# Mutating an antibody Fv against BOLA2

The target is protein BOLA2 from Mesangiospermae: MGVTKEQVESSLTSKLKPSHLEVTDTSGGCGASFVVEIVSEQFEGKRLLERHRLVNAALEEEMKEIHALSIKKAITPEQWKQQQESVEPKSEA

The starting Fv, numbered sequentially along its heavy (H:) and light (L:) chains: VH: QVQLVQSGGGVVQPGRSLKLSCLASGYDIEFYFHNWVKQRPGRGLEWIGRIHMGLPIEHYNQDFKDRFTISRDKSKNTLYLQMNSLRPEDTAVYYCARQELLRLEDWGQGTLVTVSS VL: DIQMTQSPSTLSASVGDRVTITCKASENINYSLSWYQQKPGKAPKLLIYGASTLQTGVPSRFSGSGSGTDFTLTISSLQPDDFATYYCGQLLSSPSTFGQGTKVEVK

Every structure and every effect on binding described here comes from computation, not experiment.

## Design 1: H:D28R + L:L92F

Problem: What follows from reversing a charge in CDR-H1 with H:D28R and adding a ring to CDR-L3 with L:L92F?

Solution: The pair is predicted to impair binding. Neither this design nor the starting Fv can be placed reliably on the target, so contacts offer no explanation. The starting Fv remains the parent sequence, the best so far, on which each design is built.

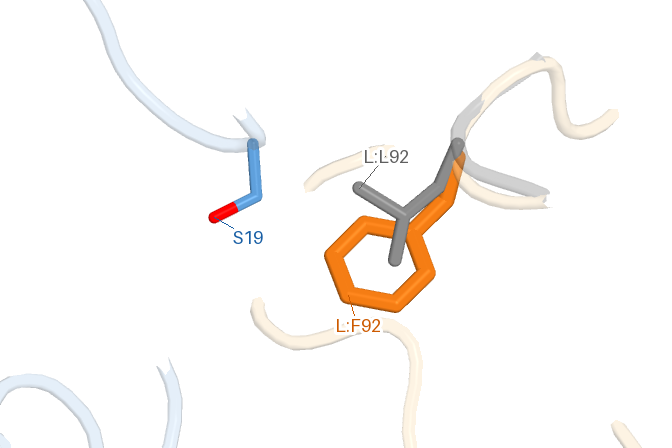
L:L92F near target S19, with the old binder laid onto the new pose; old side chains are gray, new ones orange and target residues blue. Only one of the repeated predictions is pictured each time, with dashes for its possible hydrogen bonds; the description keeps to bonds found in a majority of the models.

## Design 2: H:F33Y + H:L102F

Problem: H:F33Y adds a hydroxyl in CDR-H1, and H:L102F puts an aromatic ring in CDR-H3. How does the Fv respond?

Solution: It is predicted to bind more weakly. Its position on the target is still uncertain, and neither mutation can be blamed individually.

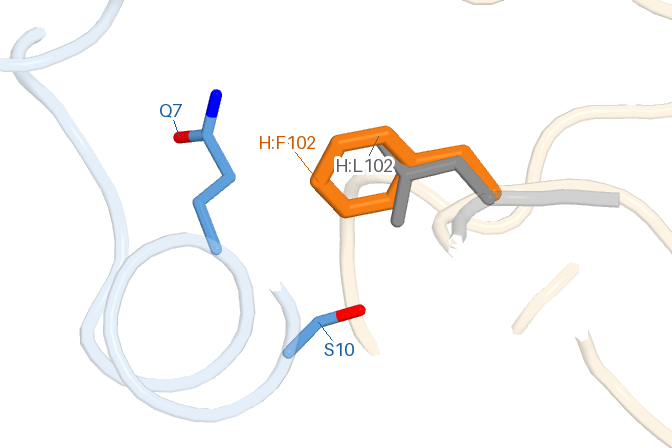
H:L102F with target Q7 and S10, the old binder overlaid on the new pose.

## Design 3: H:I57G + L:L92H

Problem: What happens when H:I57G removes a CDR-H2 side chain and L:L92H introduces a polar ring?

Solution: Together they are predicted to impair binding. Both give up aliphatic surface, but without a trustworthy pose we cannot say whether that matters.

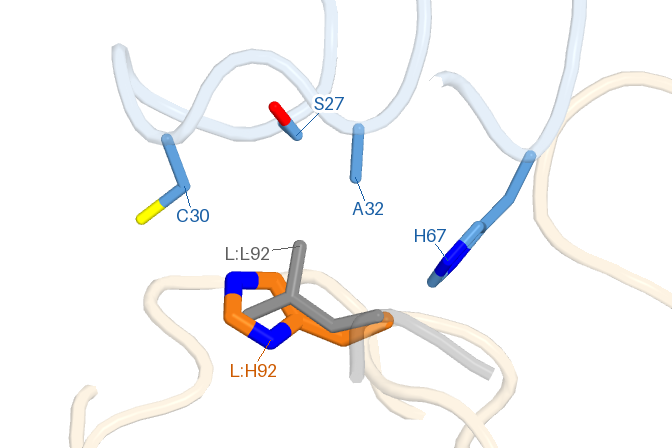
L:L92H with target S27, C30, A32 and H67.

## Design 4: H:E58L

Problem: H:E58L trades a negative charge in CDR-H2 for a hydrophobic side chain. Does that help or hurt?

Solution: This design is predicted to bind more weakly. No dependable contacts account for the result, and H:E58 stays.

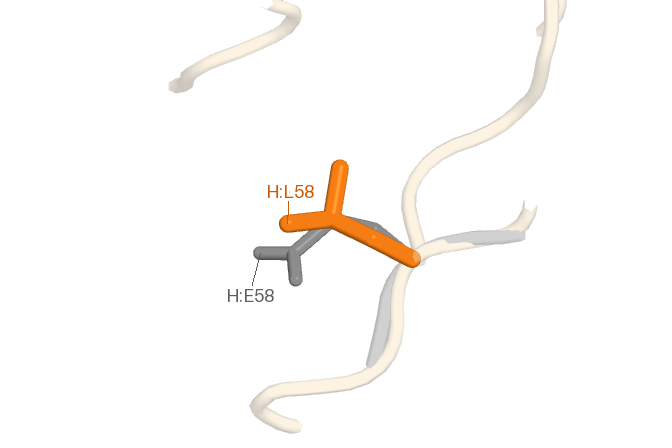
H:E58L, with no target residue close enough to draw.

## Design 5: H:L102Q

Problem: How does CDR-H3 take to the polar amide of H:L102Q?

Solution: The mutation is predicted to impair binding. Leucine may supply useful nonpolar surface, although the unresolved pose leaves that a guess.

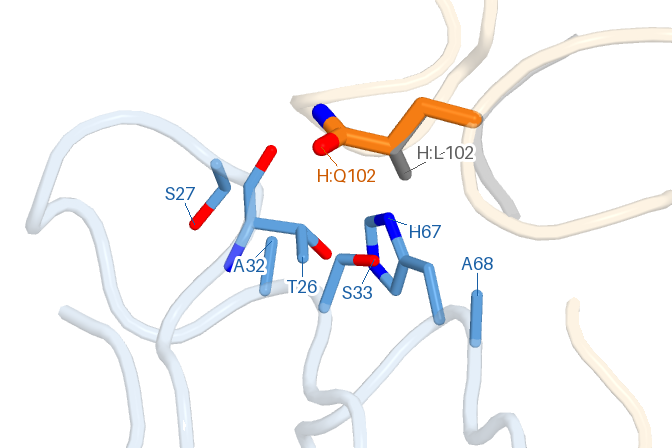
H:L102Q among target T26, S27, A32, S33, H67 and A68.

## Design 6: L:N30S + L:L92H

Problem: What if L:L92H is paired with L:N30S, which shortens a polar side chain in CDR-L1?

Solution: The Fv is predicted to bind more weakly, and its placement remains unclear. Histidine at L:92 has now appeared in two unfavorable pairs, but never alone.

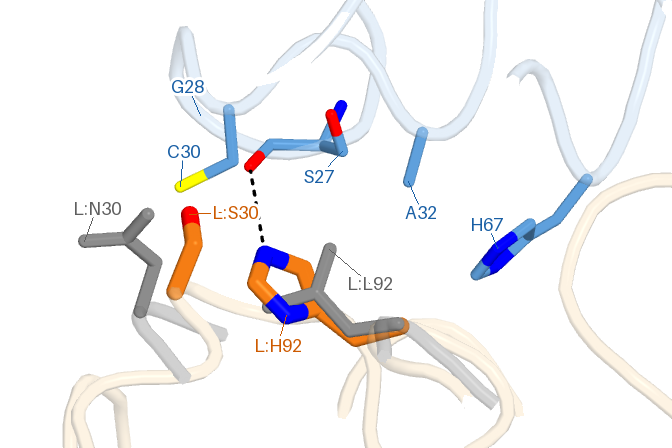
L:N30S + L:L92H with target S27, G28, C30, A32 and H67.

## Design 7: H:R50H + H:L55N

Problem: In CDR-H2, H:R50H replaces a long cation and H:L55N makes a hydrophobic position polar. What is the net effect?

Solution: These mutations are predicted to impair binding. With no credible complex to inspect, the cause is open.

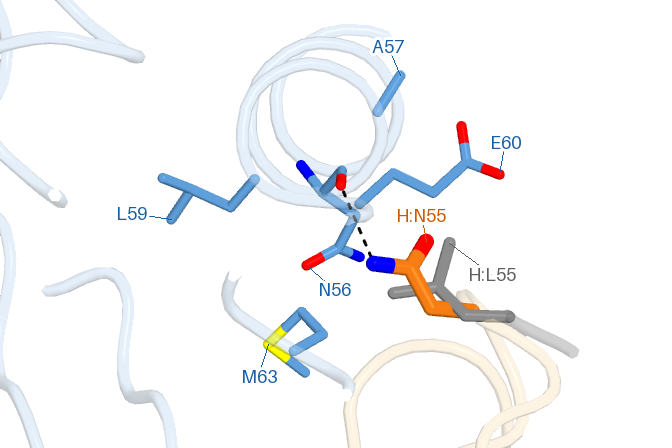
H:L55N beside target N56, A57, L59, E60 and M63.

## Design 8: H:L102S + L:L92Q

Problem: What comes of making a leucine polar in each CDR3, through H:L102S + L:L92Q?

Solution: The resulting Fv is predicted to bind more weakly. Lost hydrophobic surface is a possible reason, but no reliable pose confirms it.

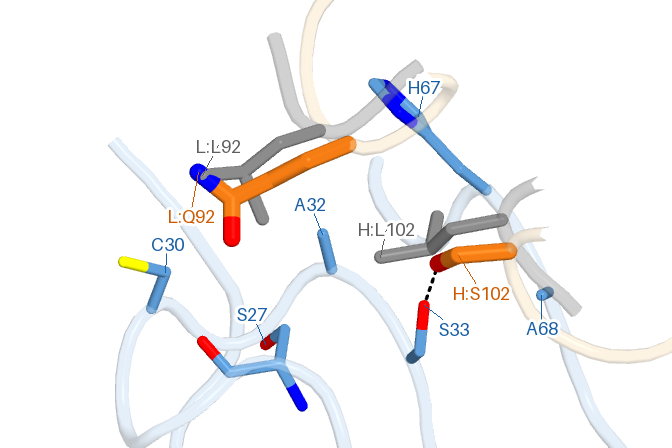
H:L102S + L:L92Q with target S27, C30, A32, S33, H67 and A68.

## Design 9: H:L102N

Problem: Asparagine is close to leucine in shape, but polar. How does H:L102N fare?

Solution: It is predicted to impair binding, again with the pose unsettled. Both single amide substitutions here rank below leucine, which suggests that similar size is not enough.

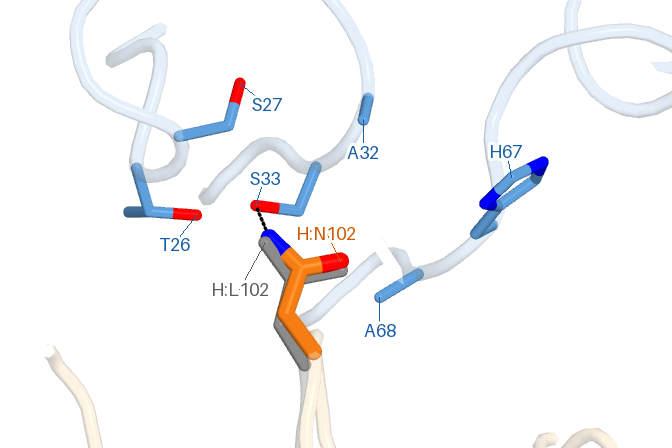
H:L102N among target T26, S27, A32, S33, H67 and A68.

## Design 10: L:N30L + L:L92I

Problem: L:N30L removes an amide, while L:L92I moves a side-chain branch nearer the backbone. Where does that leave the Fv?

Solution: It is predicted to bind more weakly, for reasons its uncertain placement cannot reveal. The parent sequence is still the starting Fv.

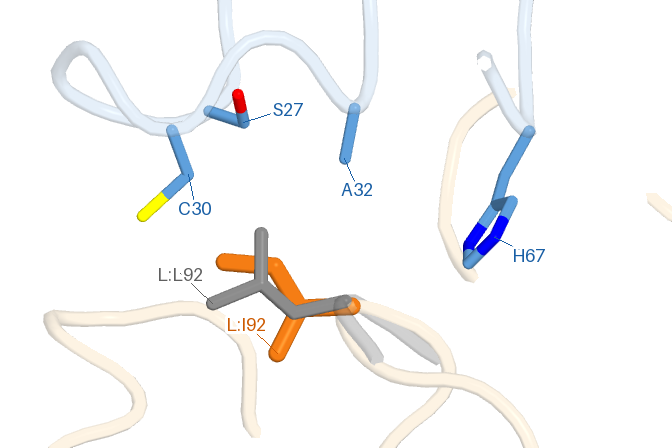
L:L92I with target S27, C30, A32 and H67.

## Design 11: H:H52Y

Problem: What does the larger, hydroxyl-bearing ring of H:H52Y do in CDR-H2?

Solution: This design is predicted to bind far more tightly. Whereas the histidine version had no dependable pose, H:Y52 hydrogen bonds to target N56 and rests against N56 and M63, both helical residues.

Tyrosine plausibly suits this mixed surface because it offers a polar group to the asparagine and a broad ring to the methionine. As the only mutation, H:H52Y earns the credit, and it enters the parent sequence.

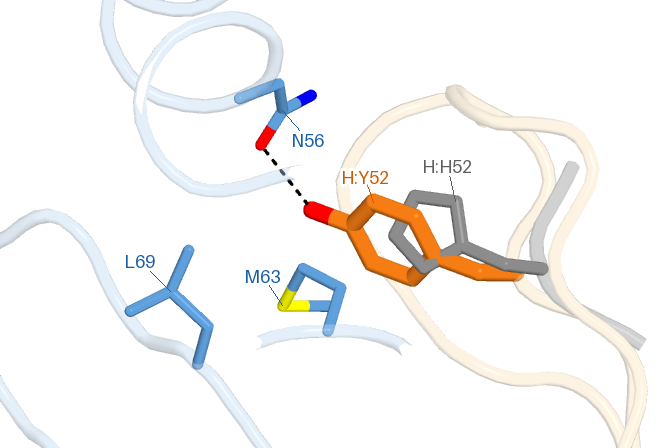
H:H52Y with target N56, M63 and L69.

## Design 12: H:F31L + H:L101V

Problem: H:F31L in CDR-H1 and H:L101V in CDR-H3 both shrink a side chain while keeping it hydrophobic. How does the interface respond?

Solution: The pair is predicted to impair binding severely. H:F31 lies against target L49 and H52, whereas leucine reaches only H52. H:L101 merely grazes target T26, S33, V35, H67, A68 and S70, and valine keeps faint contact with T26, S33 and A68.

Losing the ring's coverage of the helix seems the likelier cause, since the H:101 contacts are marginal anyway, but the mutations are not tested separately. Neither is kept.

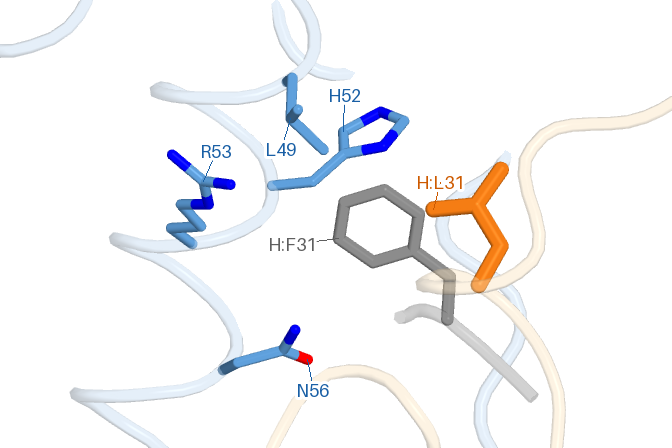
H:F31L against target L49, H52, R53 and N56.

## Design 13: H:Y32H + H:L101G

Problem: What results from a smaller CDR-H1 ring, H:Y32H, combined with removing a CDR-H3 side chain, H:L101G?

Solution: The Fv is predicted to bind more tightly. Neither tyrosine nor histidine at H:32 touches the target consistently, and H:G101 only brushes H67 and A68. Nearby, H:L102 gains contact with target H67 and loses S27, while H:F33 loses its contact with A68.

Glycine may let CDR-H3 settle differently, though H:Y32H could also contribute. The result shows that leucine at H:101 is dispensable in this pairing, which strengthens the suspicion against H:F31L in design 12. Both mutations join the parent sequence.

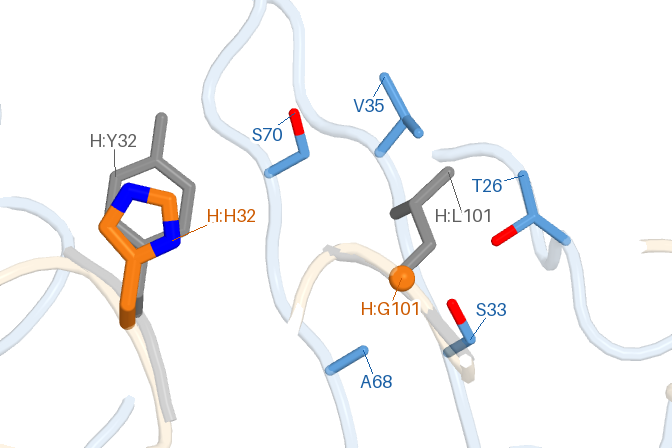
H:Y32H + H:L101G with target T26, S33, V35, A68 and S70.

## Design 14: H:P56N + L:Y31N

Problem: What is the effect of placing asparagine in both CDR-H2 and CDR-L1, with H:P56N + L:Y31N?

Solution: The combination is predicted to improve binding. H:P56 only skims target E60, and neither L:Y31 nor either new asparagine holds a lasting contact, so the contacts do not explain the gain. Replacing proline might relax CDR-H2, but that is conjecture. Both mutations are carried forward.

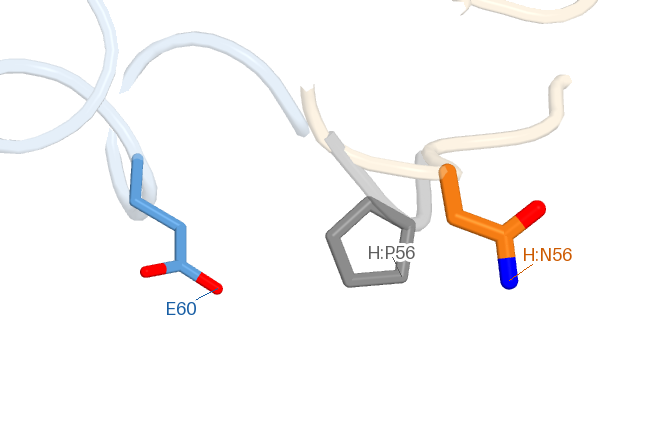
H:P56N near target E60.

## Design 15: H:G54Q

Problem: H:G54Q adds a long polar side chain in CDR-H2. What does it do to binding?

Solution: The design is predicted to bind more weakly. Glycine has only glancing contact with target N56. Glutamine presses against R53 and N56 and hydrogen bonds to N56 and the R53 backbone, but H:F31 loses its own contact with N56.

The newcomer may crowd that phenylalanine, or the loop may need glycine's flexibility. Extra hydrogen bonds do not guarantee a better design, and H:G54 stays.

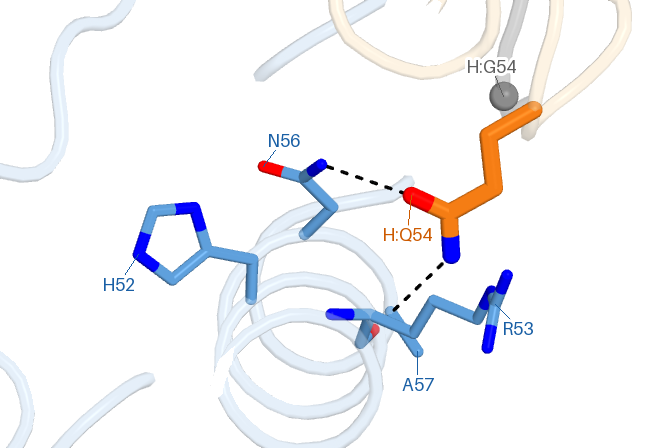
H:G54Q with target H52, R53, N56 and A57.

## What BOLA2 wants from a binder

The best Fv is design 14, carrying H:Y32H + H:H52Y + H:P56N + H:L101G + L:Y31N. It has a confidently modelled interface and is predicted to bind far more tightly than the starting Fv.

Its sequences are: VH: QVQLVQSGGGVVQPGRSLKLSCLASGYDIEFHFHNWVKQRPGRGLEWIGRIYMGLNIEHYNQDFKDRFTISRDKSKNTLYLQMNSLRPEDTAVYYCARQEGLRLEDWGQGTLVTVSS VL: DIQMTQSPSTLSASVGDRVTITCKASENINNSLSWYQQKPGKAPKLLIYGASTLQTGVPSRFSGSGSGTDFTLTISSLQPDDFATYYCGQLLSSPSTFGQGTKVEVK

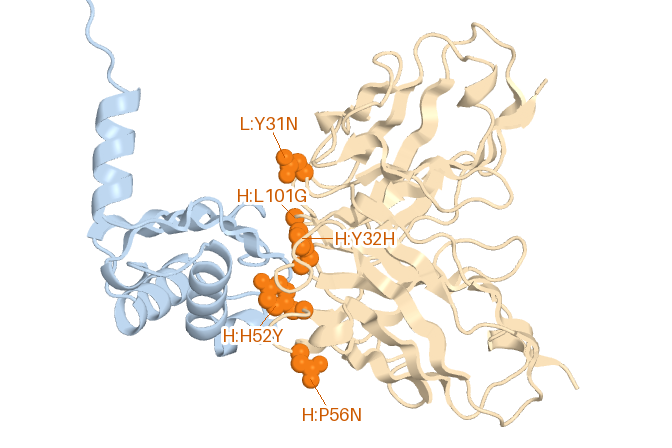
The whole final complex, with the target pale blue, the binder pale orange and side chains that differ from the start as orange spheres.

On the target's helical surface, the predictions favor aromatic and aliphatic side chains with a few polar partners. Tyrosine at H:52, engaging N56 and M63, is the best-supported choice. H:F31 spans L49, H52, R53 and N56, while H:D28 touches L49 and H:E30 forms a salt bridge with R53. H:L55 covers N56, E60 and M63, and H:I57 meets M63 and K64, whose backbone hydrogen bonds to H:H59.

Around target H67, the model favors hydrophobic packing combined with backbone hydrogen bonds. H:F33 contacts M63, H67 and, in this complex, A68 again, while H:L102 sits against S33, H67 and A68. H:Q99 bonds to the H67 backbone, and the backbones of L:L91 and L:L92 also bond to H67. In the neighboring target loop, L:L92 lies against S27 and C30, and the amide-bearing L:N30 bonds to the S27 backbone.

The predictions argue against glutamine at H:54 and, less directly, against shrinking H:F31. They also favor keeping leucine at H:102 and L:92, although those replacements are all judged without a reliable pose, and those at L:92 only in pairs. Positions H:32, H:56, H:101 and L:31 make little or no contact, and in the pairs tested the predictions favor histidine, asparagine, glycine and asparagine there, respectively.